# Mutations in a nanobody against a bacterial nucleotidyl transferase domain

The surface this nanobody covers is built around strands bearing nonpolar side chains, flanked by helices with aromatic residues and by an acidic loop. It belongs to a bacterial polymerase nucleotidyl transferase domain-containing protein. Every structure here is predicted, and every binding outcome is inferred from those structures rather than measured.

Target: MVERIKLTELLKEFRTGLETVYGSQLKGLYLFGSYARGEQDEESDVDMLVVVNDFESYYAEIHRTGQLMSDLSLKYSVTLCEVFIKEADWRHGDTPFLMNVRSEAIAA

Starting nanobody: QLQLVESGGGLVQAGGSMRLSCAASRNDYIYMMGWHRQAPGKQRELVAKIVQHQTKYADSVKGRFTISRDNTKNTVYLQMNSLKVEDTAVYYCAAKTMLEKGYYWGQGTQVTVSS

Structure prediction before any mutation:
């Protein structure tokens, strides 16, 4: 479990790292899940939705950010979970997952 | 709906090894898979999980258990070595997906470690 002050620092570093990787293609970054609801415990992930303009391969985006994710997870001693989504799907998608994330997300 | 099917449980002697498997019924993107366990009279607890390329383990199993994932089959494995009587529990596969809200759980598989 990460303290609130350290969570803020983590999110700032994560956004800065993503801005380096994606530049203007980064369209949003949102905290969701138990940390967004204030329901986190020792086993909770820090769940982040990463909105990018577009991509061809989900796994390529995972690879592109792998070092950033590993470095931050180690530095803050948490499991940092990133979920990529295209901007169009974030704006217009209607899955139960997306509806839930929109209802609880905190812009980071 | 996504279904998770566990296999590999059973009876094993203390000091022995066992491998659990969990297969997902669909090719939906699953961004987290893992294992929890519940011993009689206790709360369900995390054992191990894999989130993309990161792994996390409960302190009680570090160095003894190894989680791995075959993304081509949406299957996660738990290799359990140096088993102790305290590892006796029902082991549940868990997953999160980009299509649905919340956790998906398997039905569980019993692991019994005898002295």
């Amino acid at each position: 479990m990460v303290e609130r002050i350290k969570l803020t620092e983590l999110l700032k570093e994560f956004r800065t790292g993503l801005e380096t990787v994606y530049g203007s293609q980064l369209k949003g970054l949102y905290l969701f899940g138990s940390y967004a609801r204030g329901e986190q415990d020792e086993e909770s992930d820090v769940d982040m939705l990463v909105v990018v303009n577009d991509f061809e391969s989900y796994y390529a985006e995972i690879h592109r950010t792998g070092q950033l994710m590993s470095d931050l997870s180690l530095k803050y001693s948490v499991t940092l979970c990133e979920v990529f989504i295209k901007e169009a799907d974030w704006r217009h998608g209607d899955t139960p997952f997306l509806m839930n994330v929109r209802s609880e997300a905190i812009a980071a | 709906q996504l279904q998770l099917v566990e296999s590999g449980g059973g009876l094993v002697q203390a000091g022995g090894s066992m491998r659990l498997s969990c297969a997902a019924s669909r090719n939906d993107y699953i961004y987290m898979m893992g294992w929890h366990r519940q011993a009689p009279g206790k709360q369900r607890e995390l054992v191990a999980k894999i989130v993309q390329h990161q792994t996390k383990y409960a302190d009680s199993v570090k160095g003894r258990f190894t989680i791995s994932r075959d993304n081509t089959k949406n299957t996660v494995y738990l290799q359990m070595n140096s088993l102790k009587v305290e590892d006796t529990a029902v082991y549940y596969c868990a997953a999160k997906t980009m299509l649905e809200k919340g956790y998906y759980w398997g039905q569980g598989t019993q692991v019994t470690v005898s002295s």

Numbering is sequential along each chain and follows no antibody scheme; CDR1, CDR2 and CDR3 are the binder's variable loops. Mutations are always in the binder. Each variant is built on and compared with the reference, the best design so far.

## Phenylalanine in place of Tyr29, histidine in place of Tyr31

Both mutations replace CDR1 tyrosines. Tyr29 rests against the target's Tyr58, and Tyr31 covers its Cys81, Val83 and Phe97. The predicted effect is strongly negative, and the model finds no reliable placement for the nanobody. Histidine may be too polar for that patch, but the mutations cannot be judged separately.

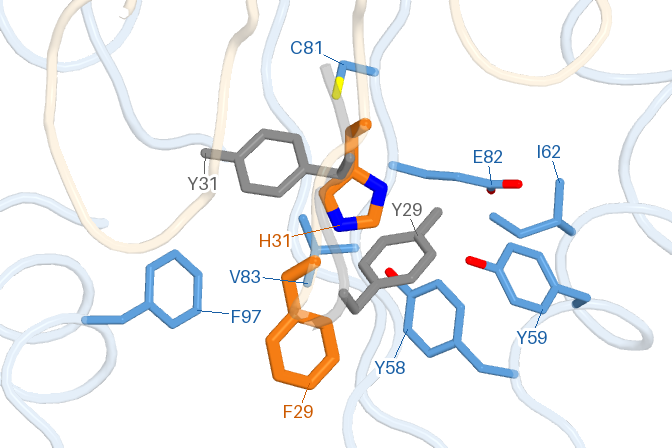
Phenylalanine in place of Tyr29 and histidine in place of Tyr31 near target Tyr58, Val83 and Phe97, with old side chains gray, new ones orange and target residues blue. Here and below, any dashes link polar atoms that lie close in one sampled model; the text counts only contacts that most of the models share.

## Isoleucine in place of Tyr29

The ring against target Tyr58 becomes a branched aliphatic side chain. By the model, this variant is more likely to bind, and it becomes the reference. Ile29 still meets Tyr58, suggesting that compact nonpolar packing serves here without an aromatic ring.

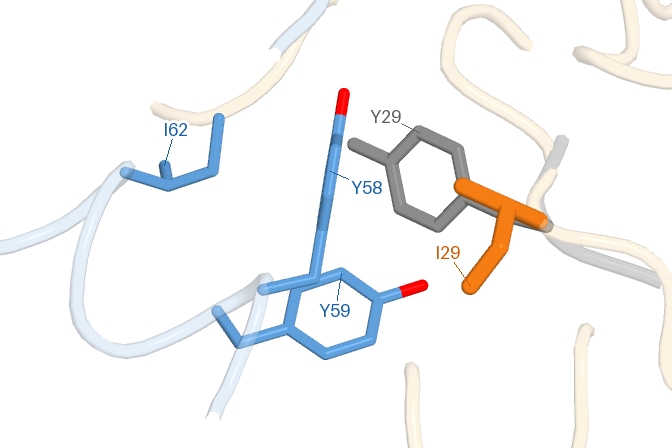
Isoleucine in place of Tyr29, beside target Tyr58, Tyr59 and Ile62.

## Tyrosine in place of Met32, isoleucine in place of Glu100

Met32 in CDR1 has no steady target partner, while Glu100 in CDR3 grazes target Pro96 and Phe97. Replacing both has a positive predicted effect, and the pair is carried forward. Tyr32 brushes target Asp45, Ile100 keeps glutamate's light contacts, and binder Met98 now reaches target Ile85. Removing a charge beside nonpolar residues may help, though either mutation could be responsible.

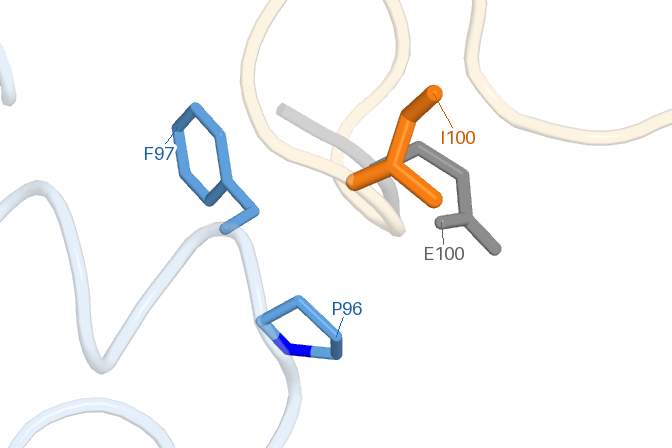
Isoleucine in place of Glu100, beside target Pro96 and Phe97.

## Valine in place of Tyr31, tyrosine in place of Gln54

Tyr31 covers the target's nonpolar patch. Gln54, in CDR2, touches target Thr79 and hydrogen-bonds to its Ser73 and Leu80 backbone. The modelled variant is far less likely to bind and has no dependable pose. Valine may underfill the patch, or tyrosine may disrupt the amide's hydrogen bonds.

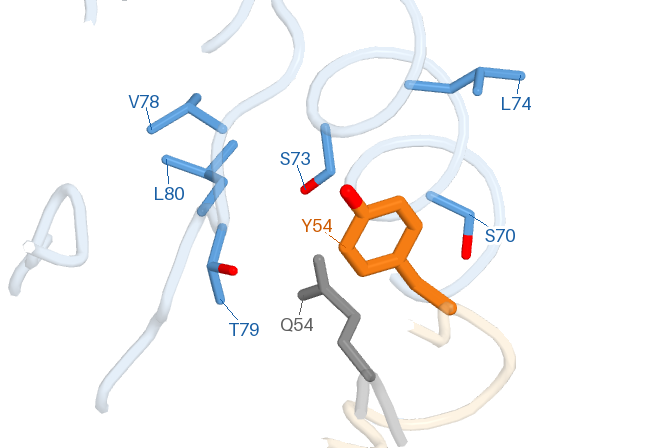
Tyrosine in place of Gln54, near target Ser73, Thr79 and Leu80.

## Threonine in place of Lys96

This CDR3 lysine only skims target Asp47. With threonine there, predicted binding falls sharply and the complex cannot be modelled with confidence. So faint a contact does not explain the loss; lysine might supply longer-range attraction or support the loop's shape.

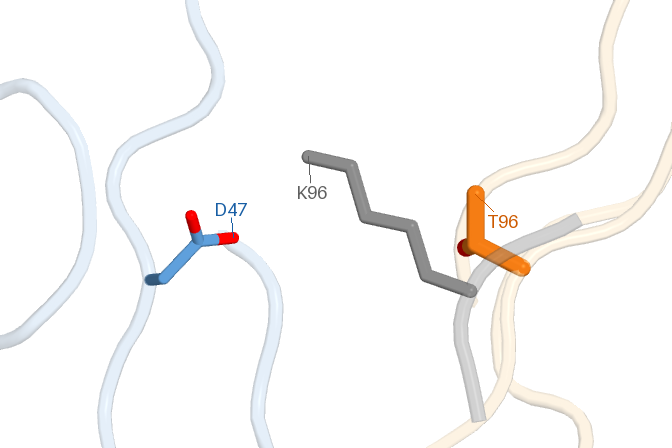
Threonine in place of Lys96, near target Asp47.

## Asparagine in place of Tyr31

A small amide replaces the ring over target Cys81, Val83 and Phe97. The predicted effect is strongly negative, with no credible docking. As a single mutation, this points to a need for Tyr31 itself, probably for its broad packing surface.

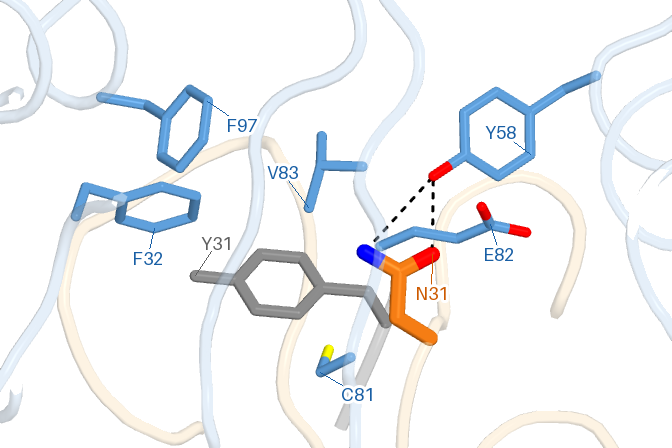
Asparagine in place of Tyr31, among target Cys81, Val83 and Phe97.

## Histidine in place of Lys49

In CDR2, Lys49 forms a salt bridge with target Asp45 and a hydrogen bond to the target's Glu43 backbone. Histidine makes binding much less likely, by the model, and leaves the nanobody's position uncertain. The cause could be the lost interactions or a poor fit of the rigid ring.

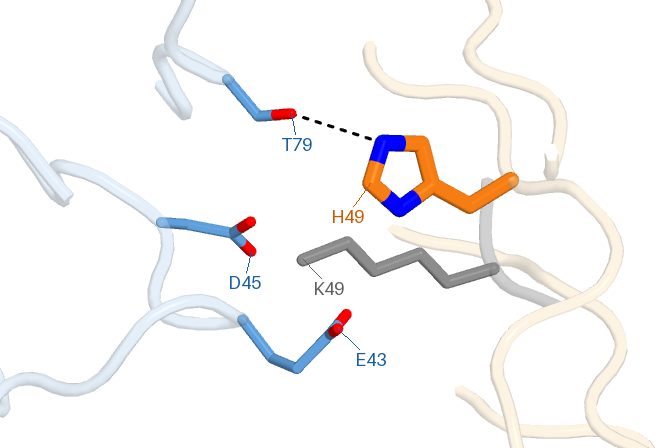
Histidine in place of Lys49, near target Glu43, Asp45 and Thr79.

## Histidine in place of Gln52

Gln52 of CDR2 lies against target Ile62 and Glu82, hydrogen-bonding to the latter's backbone. With histidine, the prediction is essentially unchanged, and the reference stands. His52 preserves the hydrogen bond and leans on target Tyr58 and Ile62, apparently an even exchange.

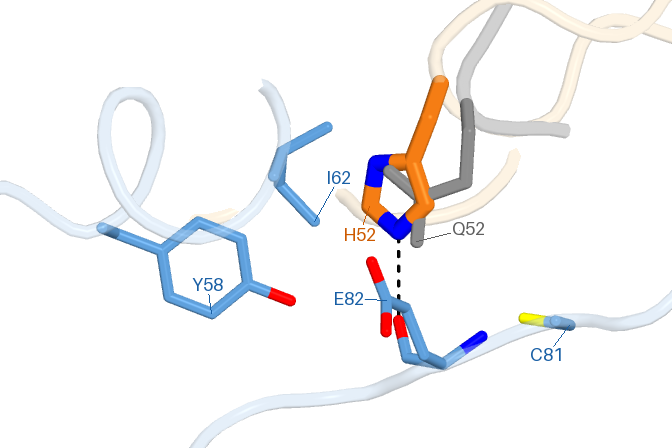
Histidine in place of Gln52, near target Tyr58, Ile62 and Glu82.

## Arginine in place of Gln52, isoleucine in place of Leu99

Gln52 contacts target Ile62 and Glu82, while Leu99 in CDR3 shares a main-chain hydrogen bond with target Phe97. Together the mutations have a large negative predicted effect. Yet Ile99 keeps its bond, and Arg52 forms a salt bridge with Glu82, bonds to the Ile62 backbone and reaches target Met69. These contacts do not explain the result; arginine's bulk or isoleucine's branching may impose strain.

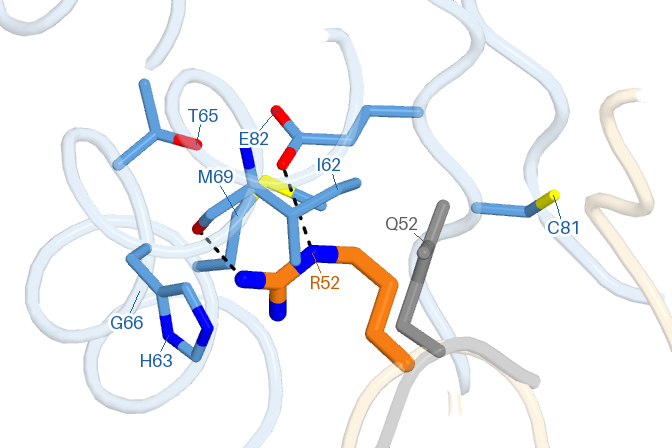
Arginine in place of Gln52, near target Ile62, Met69 and Glu82.

## Glycine in place of Gln52

This mutation removes the side chain lying against target Ile62 and Glu82. The model rates binding as more likely, so Gly52 joins the reference. Glycine just grazes Ile62, and neighbouring binder His53 gains contact with target His63. Binder Lys49 loses its bond to target Glu43, and binder Met98 leaves target Ile85. Extra room or backbone freedom may let CDR2 settle more comfortably.

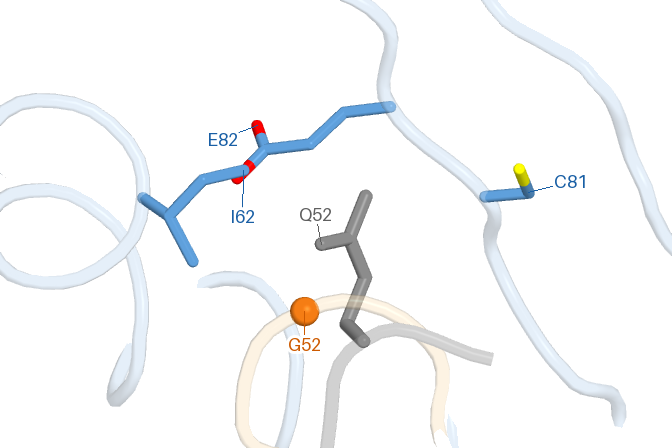
Glycine in place of Gln52, near target Ile62, Cys81 and Glu82.

## Leucine in place of Ile29, aspartate in place of Ile100

Ile29 sits against target Tyr58, and Ile100 brushes target Pro96 and Phe97. The predicted effect is negative. Leu29 has no steady partner, while Asp100 retains the light contacts. Lost packing, a charge beside nonpolar residues, or both could account for the decline.

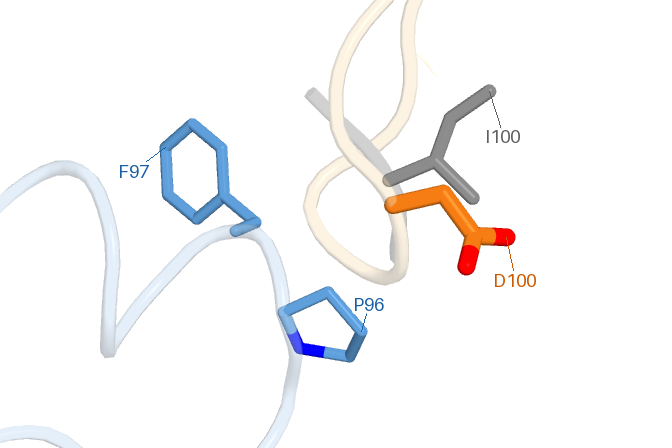
Aspartate in place of Ile100, beside target Pro96 and Phe97.

## Alanine in place of Lys101

Lys101 in CDR3 lies along target Asn100 and hydrogen-bonds to it. Trimming it to alanine leaves predicted binding about level, and the reference keeps lysine. Ala101 still touches Asn100, so the hydrogen bond seems to contribute little.

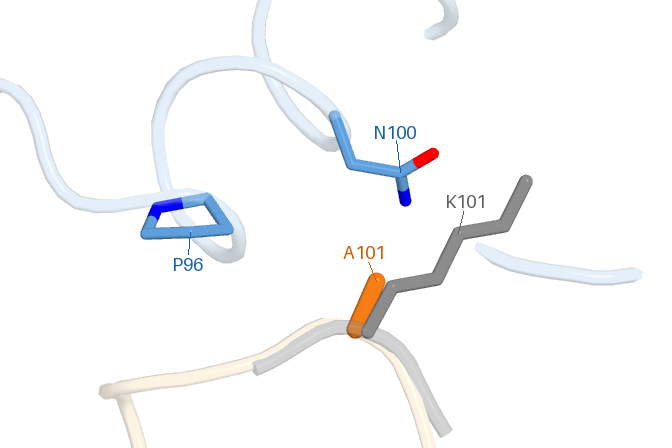
Alanine in place of Lys101, near target Pro96 and Asn100.

## Arginine in place of Ile30, leucine in place of Ile100

The backbone of Ile30, in CDR1, hydrogen-bonds to target Tyr59; Ile100 skims target Pro96 and Phe97. The variant is far less likely to bind, by the model, and no convincing complex emerges. Arginine is the more drastic change and might distort CDR1, but its effect is not isolated.

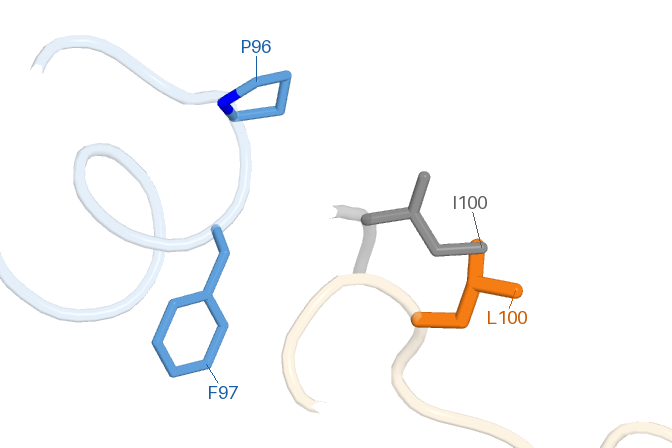
Leucine in place of Ile100, beside target Pro96 and Phe97.

## Lysine in place of Tyr31

A flexible, charged chain replaces the ring on target Cys81, Val83 and Phe97. Predicted binding drops steeply, and the model cannot place the nanobody reliably. Lysine probably matches this nonpolar patch in neither shape nor charge.

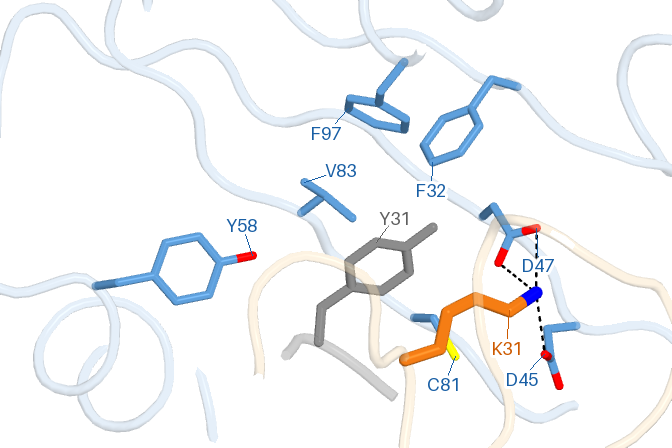
Lysine in place of Tyr31, near target Asp47, Cys81, Val83 and Phe97.

## Tyrosine in place of Met98, glycine in place of Ile100

In CDR3, Met98 nestles against target Val83 and Phe97, its backbone bonded to target Thr95, while Ile100 lightly meets target Pro96 and Phe97. The predicted effect is strongly negative. Tyr98 contacts target Tyr58, Val83 and Ile85 but loses Phe97 and Thr95; Gly100 keeps the faint contacts. The ring may displace the loop, or glycine may loosen it.

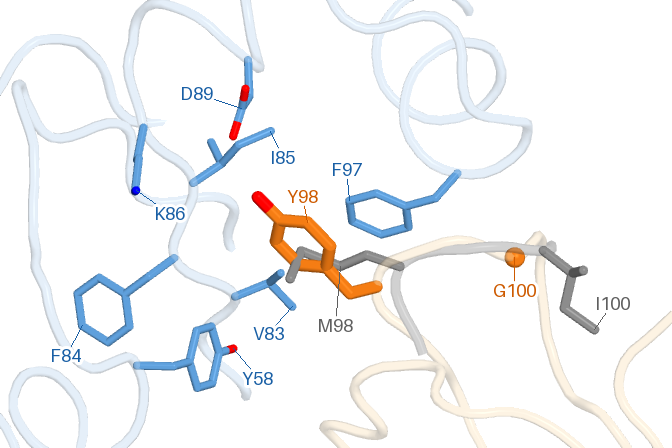
Tyrosine in place of Met98 and glycine in place of Ile100, near target Tyr58, Val83, Ile85 and Phe97.

## Aspartate in place of Met98

A short acid replaces the methionine against target Val83 and Phe97. By the model, binding becomes much less likely, with no trustworthy pose. Losing nonpolar packing while burying a carboxylate is the probable cost.

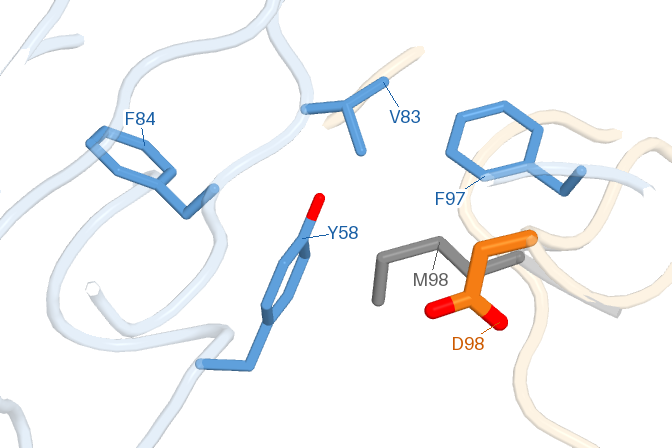
Aspartate in place of Met98, laid onto the earlier design's pose, near target Val83 and Phe97.

## Serine in place of Lys49

A small polar residue replaces the lysine paired with target Asp45. The predicted effect is neutral, and the reference retains lysine. Ser49 makes no steady contact, but binder Lys56 takes up Asp45 and bonds to the target's Glu43 backbone. Binder Val51, Gln54 and Leu99 lose links to target Thr79, Leu80 and Phe97, respectively. Lys56 may compensate, suggesting that histidine's earlier penalty involves its shape more than lost charge alone.

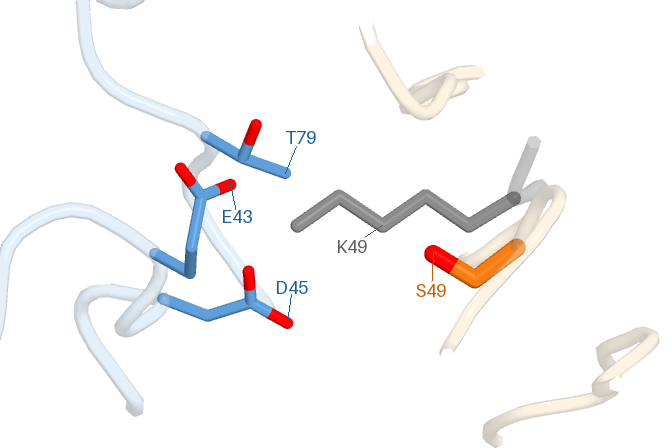
Serine in place of Lys49, near target Glu43, Asp45 and Thr79.

## Arginine in place of Tyr31

The ring covering target Cys81, Val83 and Phe97 gives way to a long, basic side chain. The model finds this variant far less likely to bind. Arg31 touches target Phe32, Val83 and Phe97 and forms a salt bridge with target Asp47, while binder Tyr32 takes over Cys81. However, binder Ile29 leaves target Tyr58, and binder Lys101 loses its bond to target Asn100. The salt bridge apparently cannot repay the loss of aromatic fit.

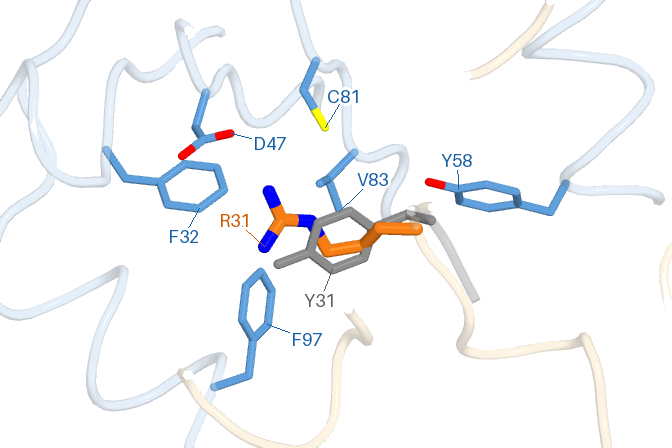
Arginine in place of Tyr31, near target Phe32, Asp47, Val83 and Phe97.

## What the target favors

The best design has isoleucine in place of Tyr29, tyrosine in place of Met32, glycine in place of Gln52 and isoleucine in place of Glu100. By the model, it is far more likely to bind than the start, with moderate confidence in its interface.

Final nanobody: QLQLVESGGGLVQAGGSMRLSCAASRNDIIYYMGWHRQAPGKQRELVAKIVGHQTKYADSVKGRFTISRDNTKNTVYLQMNSLKVEDTAVYYCAAKTMLIKGYYWGQGTQVTVSS

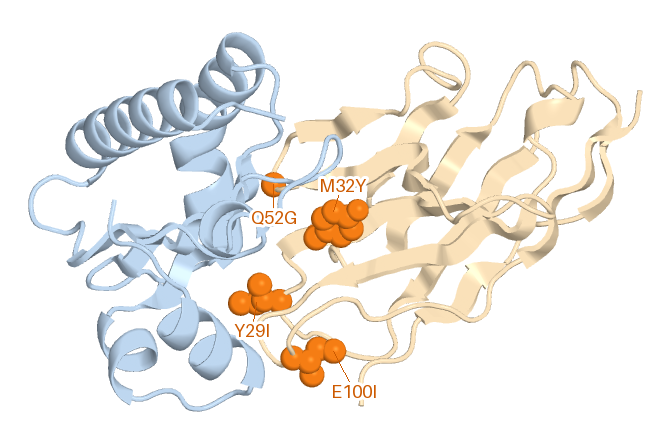
The final complex, with the target pale blue, the binder pale orange and side chains that differ from the start as orange spheres.

The predictions favor a nonpolar core, with the binder's aromatic Tyr31 over target Cys81, Val83 and Phe97 and its flexible Met98 alongside. They prefer isoleucine at binder position 29, against target Tyr58, and glycine at 52, with binder His53 against target Ile62 and His63. Binder Tyr32 and Ile100 are favored as a pair, and Lys96 is best retained despite its slight contact. Hydrogen bonds from binder Gln54 and the backbones of Ile30, Met98 and Leu99 surround the core, though their separate worth is untested.

The salt bridge from binder Lys49 and the hydrogen bond from Lys101 each appear dispensable. The predictions disfavor small polar or charged residues at binder position 31, aspartate at 98, histidine at 49 and threonine at 96. On this surface, they reward well-fitted nonpolar side chains over added salt bridges.